# Substitutions in a minibinder against an ArsR-type helix-turn-helix protein

The surface this binder covers is a patch of helices with a pair of strands beside it. The helices offer small nonpolar side chains among polar and charged ones, while the strands and their connecting loop add a valine, a tyrosine and exposed arginines. The patch belongs to an HTH arsR-type domain-containing protein from Planctomycetota, and the sequence here may be just one domain of it.

Target sequence: MRLTTGKLDLLPDEAFESAAECLKVMAHPVRLKMVNILMQGEFAVHEIAEACQTNPNQACEHLRLLKGHGLLNSERRGRTVYYRVASPQLPGLIQCIQKNCEM

Starting binder, 82 residues: SGEYKRMFADARKQFEALAAKIPPKDARRLRKKFNFHARAAAAAMKEPPKGEENRYELLDDILEHAIEATDAVAEAQRIVNQ

Computed backbone of the complex, before any changes:
């Protein structure tokens, strides 16, 4: 069945593509763990890497993806850089995943 | 520290290959970003640590510069893909 746009309030295709890319970025165990850690506070890059047991290349790639898609923010305080969750709605999404995927 | 130098060398190779394929205005903007972070990281790599706290500060500085430099590479790739 094909629907006409005159009866639906559809988002542009680019919005669906953008949303799918954000979800794809989150669909990784290490990146979910990073978000879970950062829901609990602001942490320096080395602290996140140690908690997730990642090497420097992995930590850089994961944090770049999360920050680049607007899921995390960073702030430089002197020489140290701290990361935090960018969106107040992100904790709710993670909580939903945890409750529905608990084993 | 050799691990970090290799990381930036690989990223530069990737960046320059992409920069040749995008509009010159974008290439200049992204090259400025990449070079700024690569140079800042190189400077931090040359600093002798003055204790364990300073060692972590230097490491965090280098890692954030790497994140920003690779972000410039990723943006160049997105422009190529448009």
């Amino acid at each position: 069945m094909r629907l006409t746009t005159g009866k639906l309030d559809l988002l542009p295709d680019e919005a669906f593509e953008s949303a799918a890319e954000c979800l794809k970025v989150m669909a990784h165990p290490v990146r979910l763990k990073m978000v879970n850690i950062l829901m609990q506070g602001e942490f320096a890059v080395h602290e996140i890497a140690e908690a997730c047991q990642t090497n420097p290349n992995q930590a850089c790639e994961h944090l770049r993806l999360l920050k680049g898609h607007g899921l995390l923010n960073s702030e430089r305080r002197g020489r140290t850089v701290y990361y935090r969750v960018a969106s107040p709605q992100l904790p709710g999404l993670i909580q939903c995943i945890q409750k529905n995927c608990e084993m | 520290s050799g691990e970090y130098k290799r990381m930036f060398a690989d990223a530069r190779k990737q960046f320059e290959a992409l920069a040749a394929k995008i509009p010159p205005k974008d290439a200049r903007r992204l090259r400025k970003k990449f070079n700024f972070h690569a140079r800042a990281a190189a400077a931090a790599m040359k600093e002798p640590p003055k204790g364990e706290e300073n060692r972590y500060e230097l490491l965090d500085d280098i890692l954030e510069h790497a994140i920003e430099a690779t972000d410039a590479v990723a943006e160049a790739q997105r422009i190529v893909n448009q």

Every structure and binding outcome below comes from computation, and none from measurement.

In the starting model, the binder's third helix does most of the touching, reaching from the target's His46 and Arg79 across Cys60 to Arg64. The binder's first helix rests against the target's Pro56 and Asn57. Each mutant is built from, and compared with, the working design, meaning the best one so far. All substitutions are in the binder.

Mutant 1. The binder bearing p.Leu63Tyr is predicted to stick to the target about as well as the starting design. Its Leu63, on the third helix, lies against the target's Val45, Pro56 and Cys60. Tyrosine keeps all three neighbours and also reaches the target's His46. The site seems to have room for a ring, but the added reach brings no clear benefit, and leucine stays.

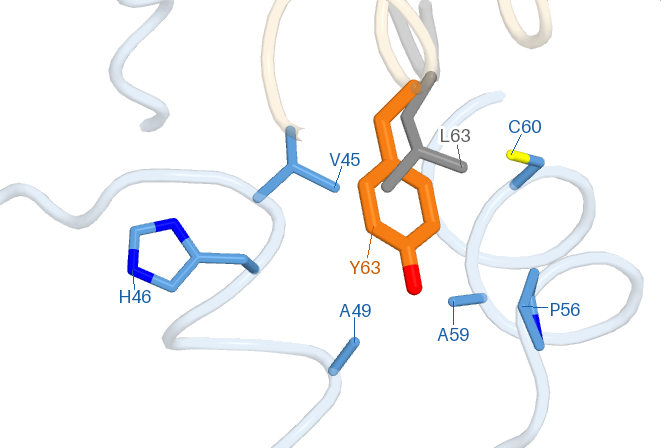
The p.Leu63Tyr site with target Val45, His46, Pro56 and Cys60; in all close-ups, the old side chain is gray, the new one orange and the target's residues blue. The close-ups each come from a single predicted structure, whose polar contacts are dashed; only those that persist from model to model count as bonds in the text.

Mutant 2. When p.Tyr56Pro and p.Glu57Leu are applied together, predicted binding weakens sharply. These third-helix residues originally touch the target's His46 and Arg79, respectively, and the mutant has no reliable docked position. Proline lacks the backbone hydrogen a helix uses for bonding, and leucine removes a negative charge beside an arginine. Either could be responsible, and both are dropped.

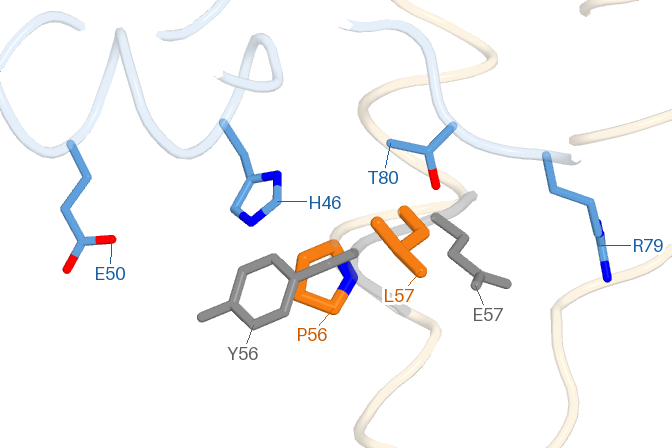
The p.Tyr56Pro and p.Glu57Leu sites with target His46, Glu50, Arg79 and Thr80.

Mutant 3. Think of p.Ala66Ser as a downgrade to predicted binding. The binder's Ala66, on the third helix, only grazes the target's Cys60, yet with serine the model cannot settle on a complex. So faint a contact explains little. A hydroxyl may be unwelcome in this spot, or serine's weaker preference for helices may matter. Alanine remains.

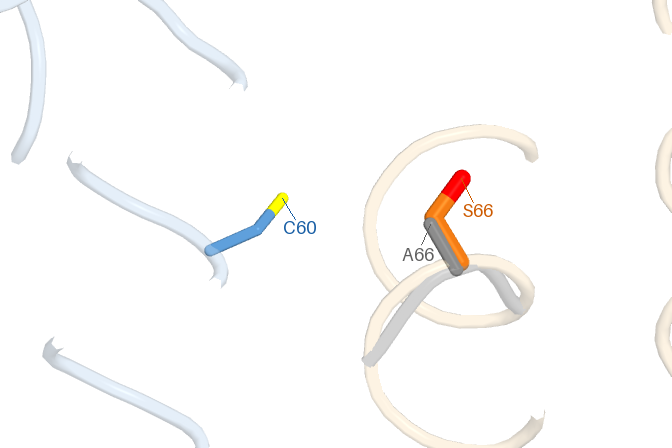
The p.Ala66Ser site with target Cys60.

Mutant 4. For the p.Glu64Tyr variant, the computed verdict is detrimental. The binder's Glu64 reaches from the third helix to form a salt bridge with the target's Lys67 and hydrogen bonds with its Ser74 and Tyr83, while lying against Val81 and Tyr83. Tyrosine merely rests on the target's Arg76 and Val81. Losing the carboxylate's polar network is the likely cost, so glutamate is retained.

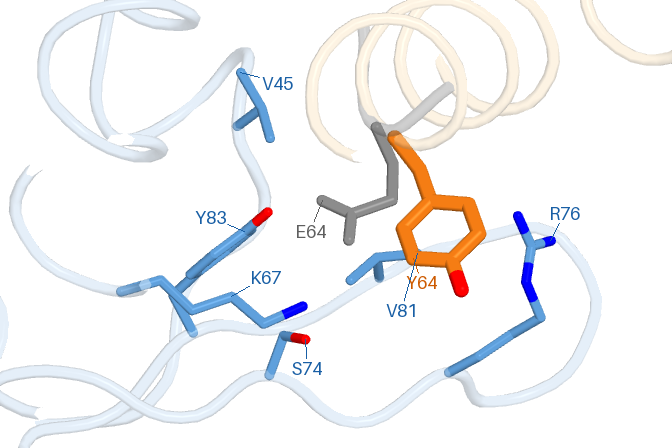
The p.Glu64Tyr site with target Lys67, Ser74, Arg76, Val81 and Tyr83.

Mutant 5. With p.Thr70Leu, the binder is expected to hold the target far less well than the working design does. Its Thr70, further along the third helix, just brushes the target's Arg64, and the leucine version cannot be placed with confidence. A larger, purely nonpolar side chain may crowd the arginine, though that is conjecture. The substitution is set aside.

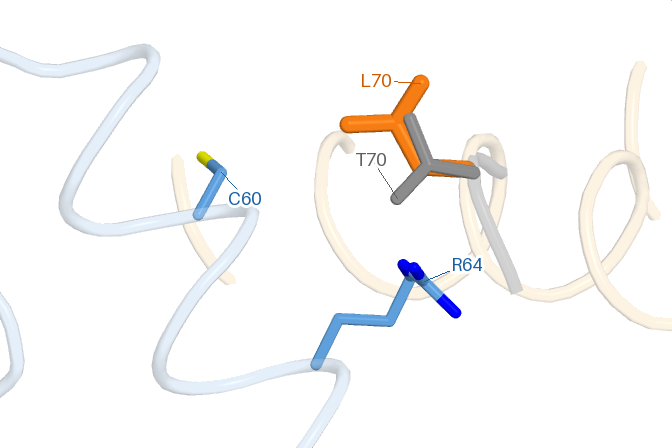
The p.Thr70Leu variant laid onto the earlier design's pose, with target Cys60 and Arg64.

Mutant 6. Once p.Glu47Ser and p.Glu57Arg are introduced, modelled binding falls steeply. The binder's Glu47, in a loop, forms a salt bridge with the target's Arg79, and its Glu57 leans on the same residue. The mutant yields no trustworthy complex. Removing two negative charges and adding a positive one plausibly turns attraction into repulsion, but the two effects cannot be separated. Both glutamates stay.

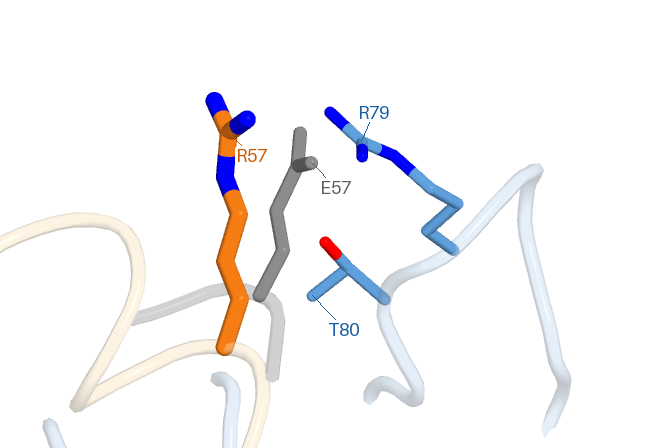
The p.Glu57Arg site with target Arg79 and Thr80.

Mutant 7. Count p.Ala11Arg as an upgrade to predicted binding. On the binder's first helix, Ala11 has no lasting contact with the target, whereas arginine is long enough to hydrogen-bond with the target's Asn57. Other contacts shift too. The binder's Met7 takes up contact with the target's Cys60 as the binder's Leu63 lets go of it, and the binder's Thr70 and Asp71 gain packing and a salt bridge, respectively, with the target's Arg64. The new bond may help seat both helices. This mutant becomes the working design.

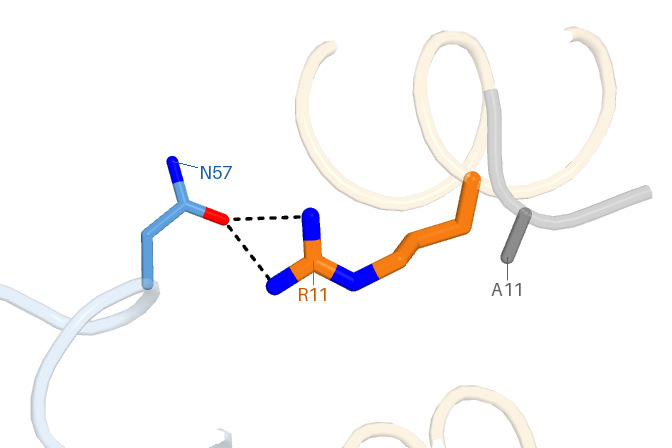
The p.Ala11Arg site with target Asn57.

Mutant 8. The p.Ala66Gln variant comes out of the prediction as strongly detrimental. Alanine's light touch on the target's Cys60 gives way to a complex too uncertain to interpret. Glutamine suits helices well, so its common ground with the earlier serine is more likely polarity: this position may have no good partner for a polar group. The working design is unchanged.

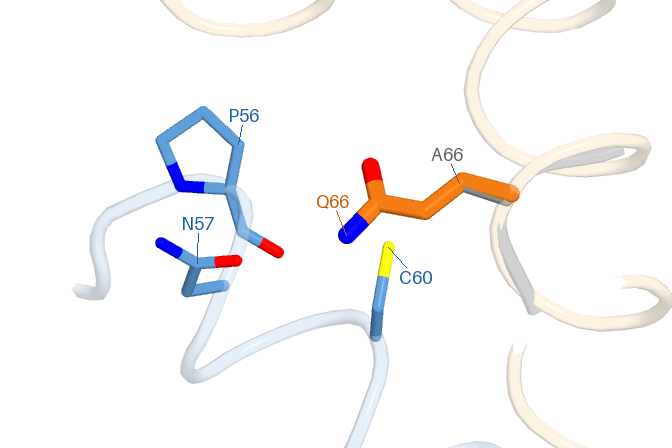
The p.Ala66Gln variant laid onto the earlier design's pose, with target Pro56, Asn57 and Cys60.

Mutant 9. A binder carrying p.Tyr56Lys should grip the target about as well as the working design, according to the model. Tyrosine lies against the target's His46, and so does lysine, presumably through its hydrocarbon stem. An aromatic ring therefore looks optional here, which suggests that mutant 2 suffered from more than the ring's removal. With nothing gained, tyrosine is kept.

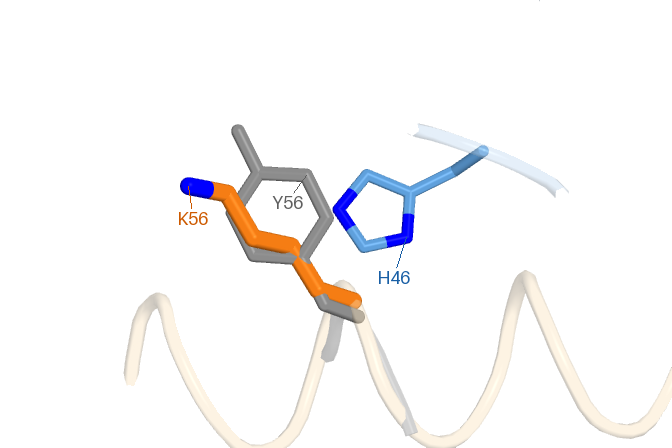
The p.Tyr56Lys site with target His46.

Mutant 10. When p.Ile67Met is applied, the hold on the target is predicted to loosen greatly. The binder's Ile67, on the third helix, nestles against the target's Cys60, Leu63 and Arg64. Methionine keeps Cys60 and Arg64 but trades the target's Leu63 for Tyr83. The binder's own Leu63 regains the target's Cys60, while its Met7 loses Pro56 and Cys60 and its Arg11 loses the bond to Asn57. Replacing a compact, branched side chain with a long, flexible one seems to unseat the first helix. Isoleucine stays.

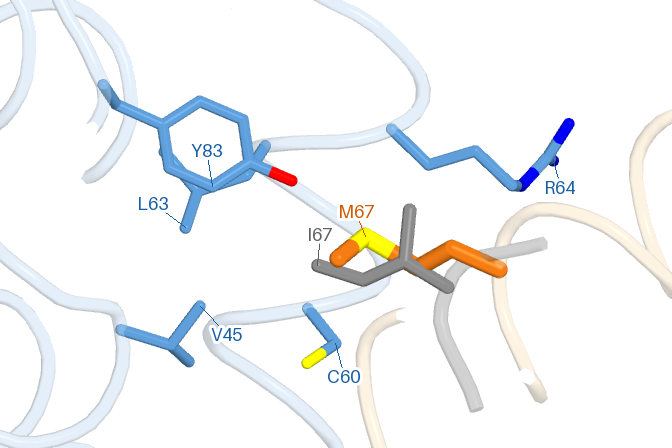
The p.Ile67Met site with target Val45, Cys60, Leu63, Arg64 and Tyr83.

Mutant 11. Think of p.Met7Ala as a major downgrade to computed binding. From the first helix, the binder's Met7 stretches across the target's Pro56, Asn57 and Cys60. With alanine, no convincing docked arrangement emerges. A lone methyl group probably cannot cover that stretch, and the substitution is discarded.

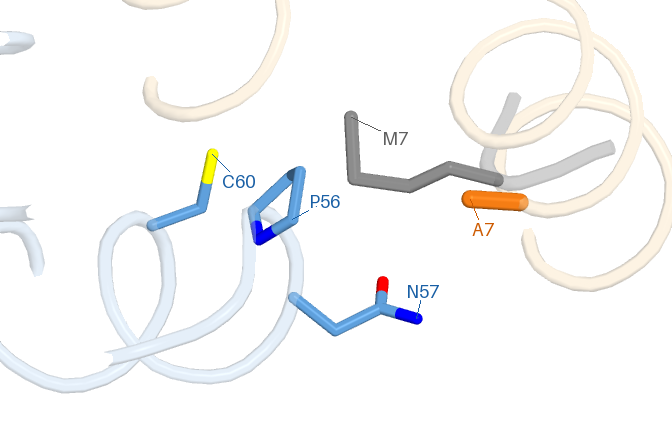
The p.Met7Ala variant laid onto the earlier design's pose, with target Pro56, Asn57 and Cys60.

Mutant 12. The predicted verdict on p.Glu68Tyr is heavily detrimental. The binder's Glu68, on the third helix, makes a salt bridge with the target's Lys67, and the tyrosine version has no dependable binding position. Tyrosine both removes the charge and adds a bulky ring, and either could contribute. Glutamate remains.

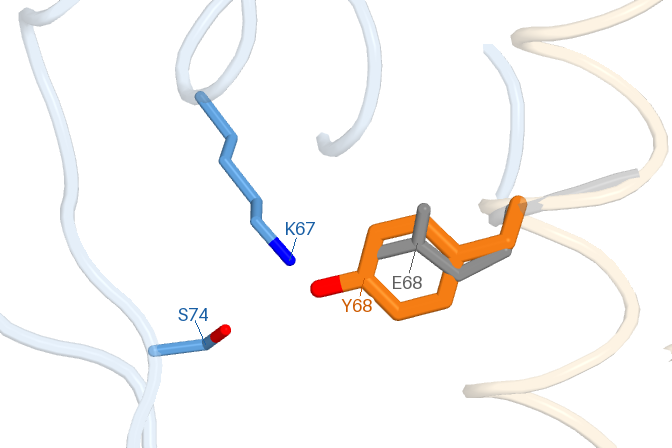
The p.Glu68Tyr variant laid onto the earlier design's pose, with target Lys67 and Ser74.

Mutant 13. The binder bearing p.Met7His is predicted to stick far worse than the working design. Histidine still touches the target's Asn57 and Cys60 and even adds a hydrogen bond to Asn57, but it gives up methionine's contact with Pro56. Together with the alanine result, this suggests that the position needs a long, pliable, nonpolar side chain, for which an extra hydrogen bond is no substitute. Methionine stays.

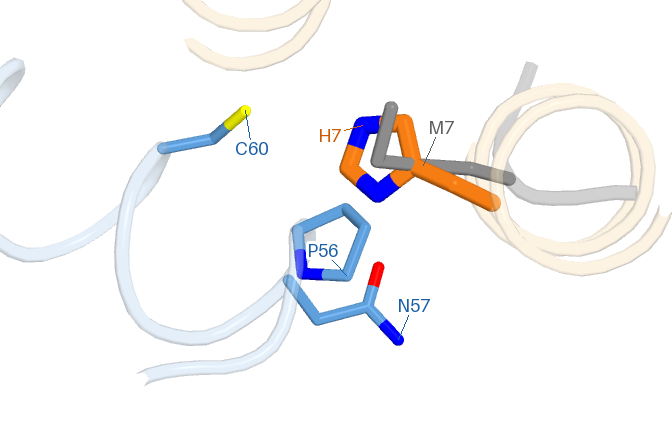
The p.Met7His site with target Pro56, Asn57 and Cys60.

Mutant 14. With p.Leu58Tyr and p.Ala74Asp in place, binding is expected to weaken severely. On the third helix, the binder's Leu58 scarcely meets the target's Arg79, while its Ala74 sits against the target's Arg64. The mutant's placement is uncertain. Aspartate near arginine sounds attractive, but it is a poor helix former, and the tyrosine could disturb the binder's own packing. The contacts do not identify a culprit, and neither substitution is kept.

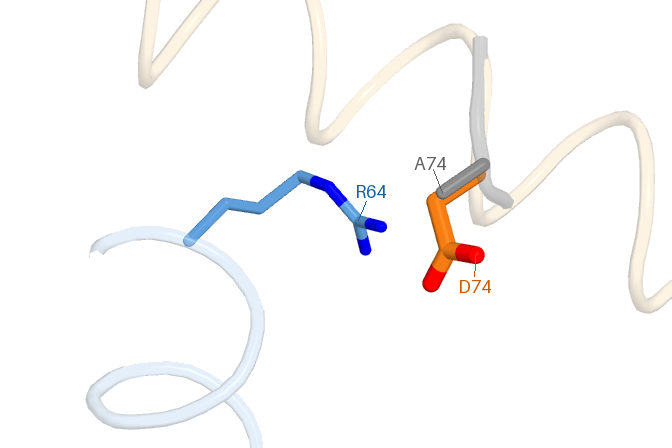
The p.Ala74Asp site with target Arg64.

Mutant 15. Regard p.Asp60Glu as a steep downgrade to predicted binding. The binder's Asp60, on the third helix, presses against the target's His46 and hydrogen-bonds to both its backbone and its side chain. Glutamate has the same charge and just one more methylene, yet leaves the model without a credible complex. A backbone partner has little freedom to move, so these bonds probably depend on aspartate's exact length. Aspartate is retained.

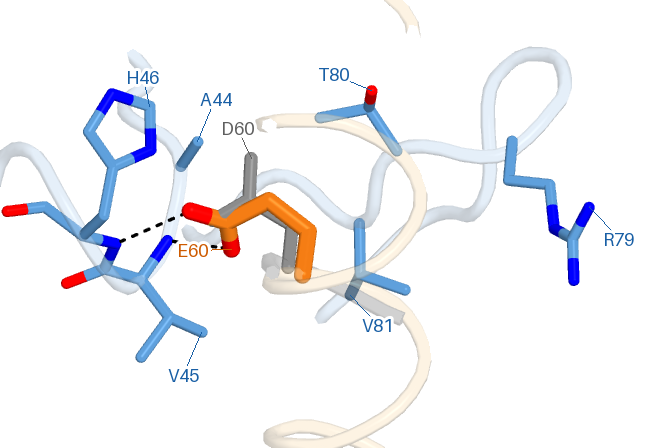
The p.Asp60Glu site with target Ala44, Val45, His46, Arg79, Thr80 and Val81.

Mutant 16. For the variant combining p.Asp61Val and p.Ala66Phe, the computed verdict is strongly beneficial. Both lie on the third helix. Valine gives up Asp61's salt bridges with the target's Arg76 and Arg79 but still rests on Arg79. Phenylalanine lies against the target's Asn57 and Cys60, where alanine hardly reached Cys60. Elsewhere, the binder's Leu63 swaps the target's Pro56 for Cys60, its Met7 leaves Cys60, and its Glu64 loses the salt bridge with the target's Lys67.

A nonpolar ring filling space at position 66 would fit the poor showing of serine and glutamine there, and exposed salt bridges often contribute little because water competes for the charges. Still, neither substitution is tested alone, so the credit belongs to the pair. Both enter the working design.

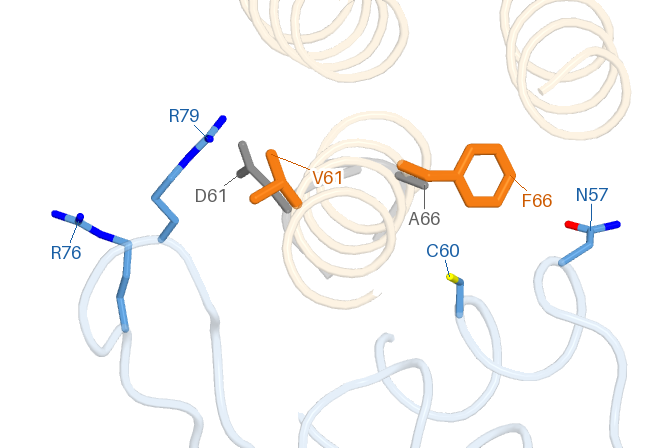
The p.Asp61Val and p.Ala66Phe sites with target Asn57, Cys60, Arg76 and Arg79.

Mutant 17. With p.Glu68Trp, the binder is predicted to cling far less well than the working design. By now its Glu68 makes only glancing contact with the target's Lys67, yet tryptophan leaves the docking unresolved. A lost salt bridge therefore cannot explain both this result and the earlier tyrosine. Aromatic bulk may fit badly here, or the negative charge may help even at a distance. Glutamate stays.

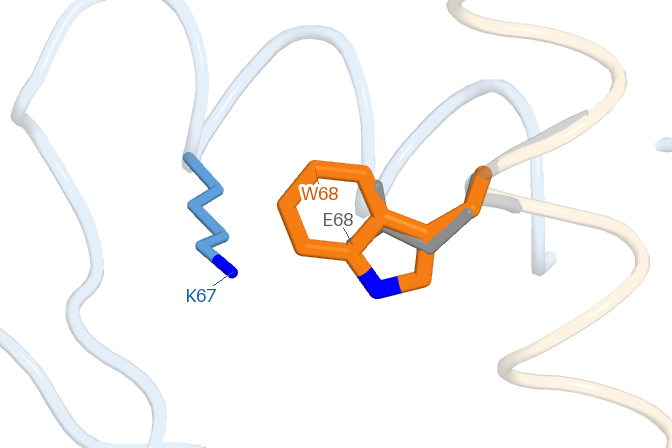
The p.Glu68Trp variant laid onto the earlier design's pose, with target Lys67.

The best design overall is mutant 16, carrying p.Ala11Arg, p.Asp61Val and p.Ala66Phe. It is predicted to bind far better than the starting design, and its interface is modelled with confidence.

Final binder: SGEYKRMFADRRKQFEALAAKIPPKDARRLRKKFNFHARAAAAAMKEPPKGEENRYELLDVILEHFIEATDAVAEAQRIVNQ

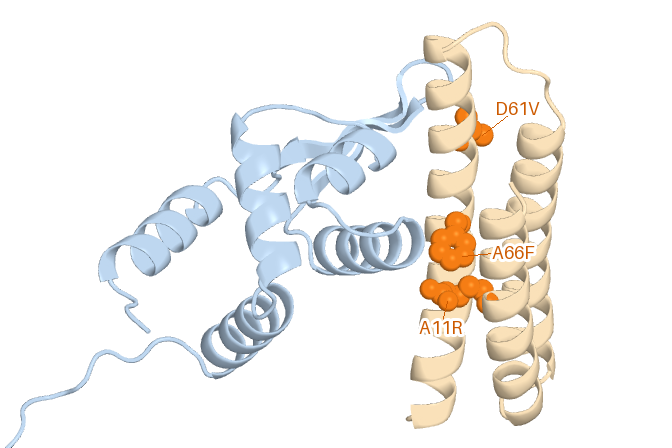
The whole final complex, with the target in pale blue, the binder in pale orange and the side chains that differ from the start as orange spheres.

So what does this target want? Around its Pro56, Asn57 and Cys60, the predictions favor well-fitted nonpolar cover from the binder: methionine at 7, leucine or tyrosine at 63, isoleucine at 67, and phenylalanine at 66, whose support comes jointly with valine at 61. They also favor precise polar contacts, with binder Asp60 bonding to target His46, binder Glu64 to target Tyr83, and binder Arg11 to target Asn57. Binder Glu47 and Asp71 supply modelled salt bridges to the target's Arg79 and Arg64, although neither is tested alone. Binder position 56 accepts lysine as readily as tyrosine.

In the binder, the predictions argue against small or polar replacements at 7, a longer acid at 60, serine or glutamine at 66, methionine at 67, leucine at 70, and aromatic rings at 64 or 68. On the weaker evidence of paired substitutions, they also discourage proline at 56, giving up the glutamates at 47 and 57, and combining tyrosine at 58 with aspartate at 74.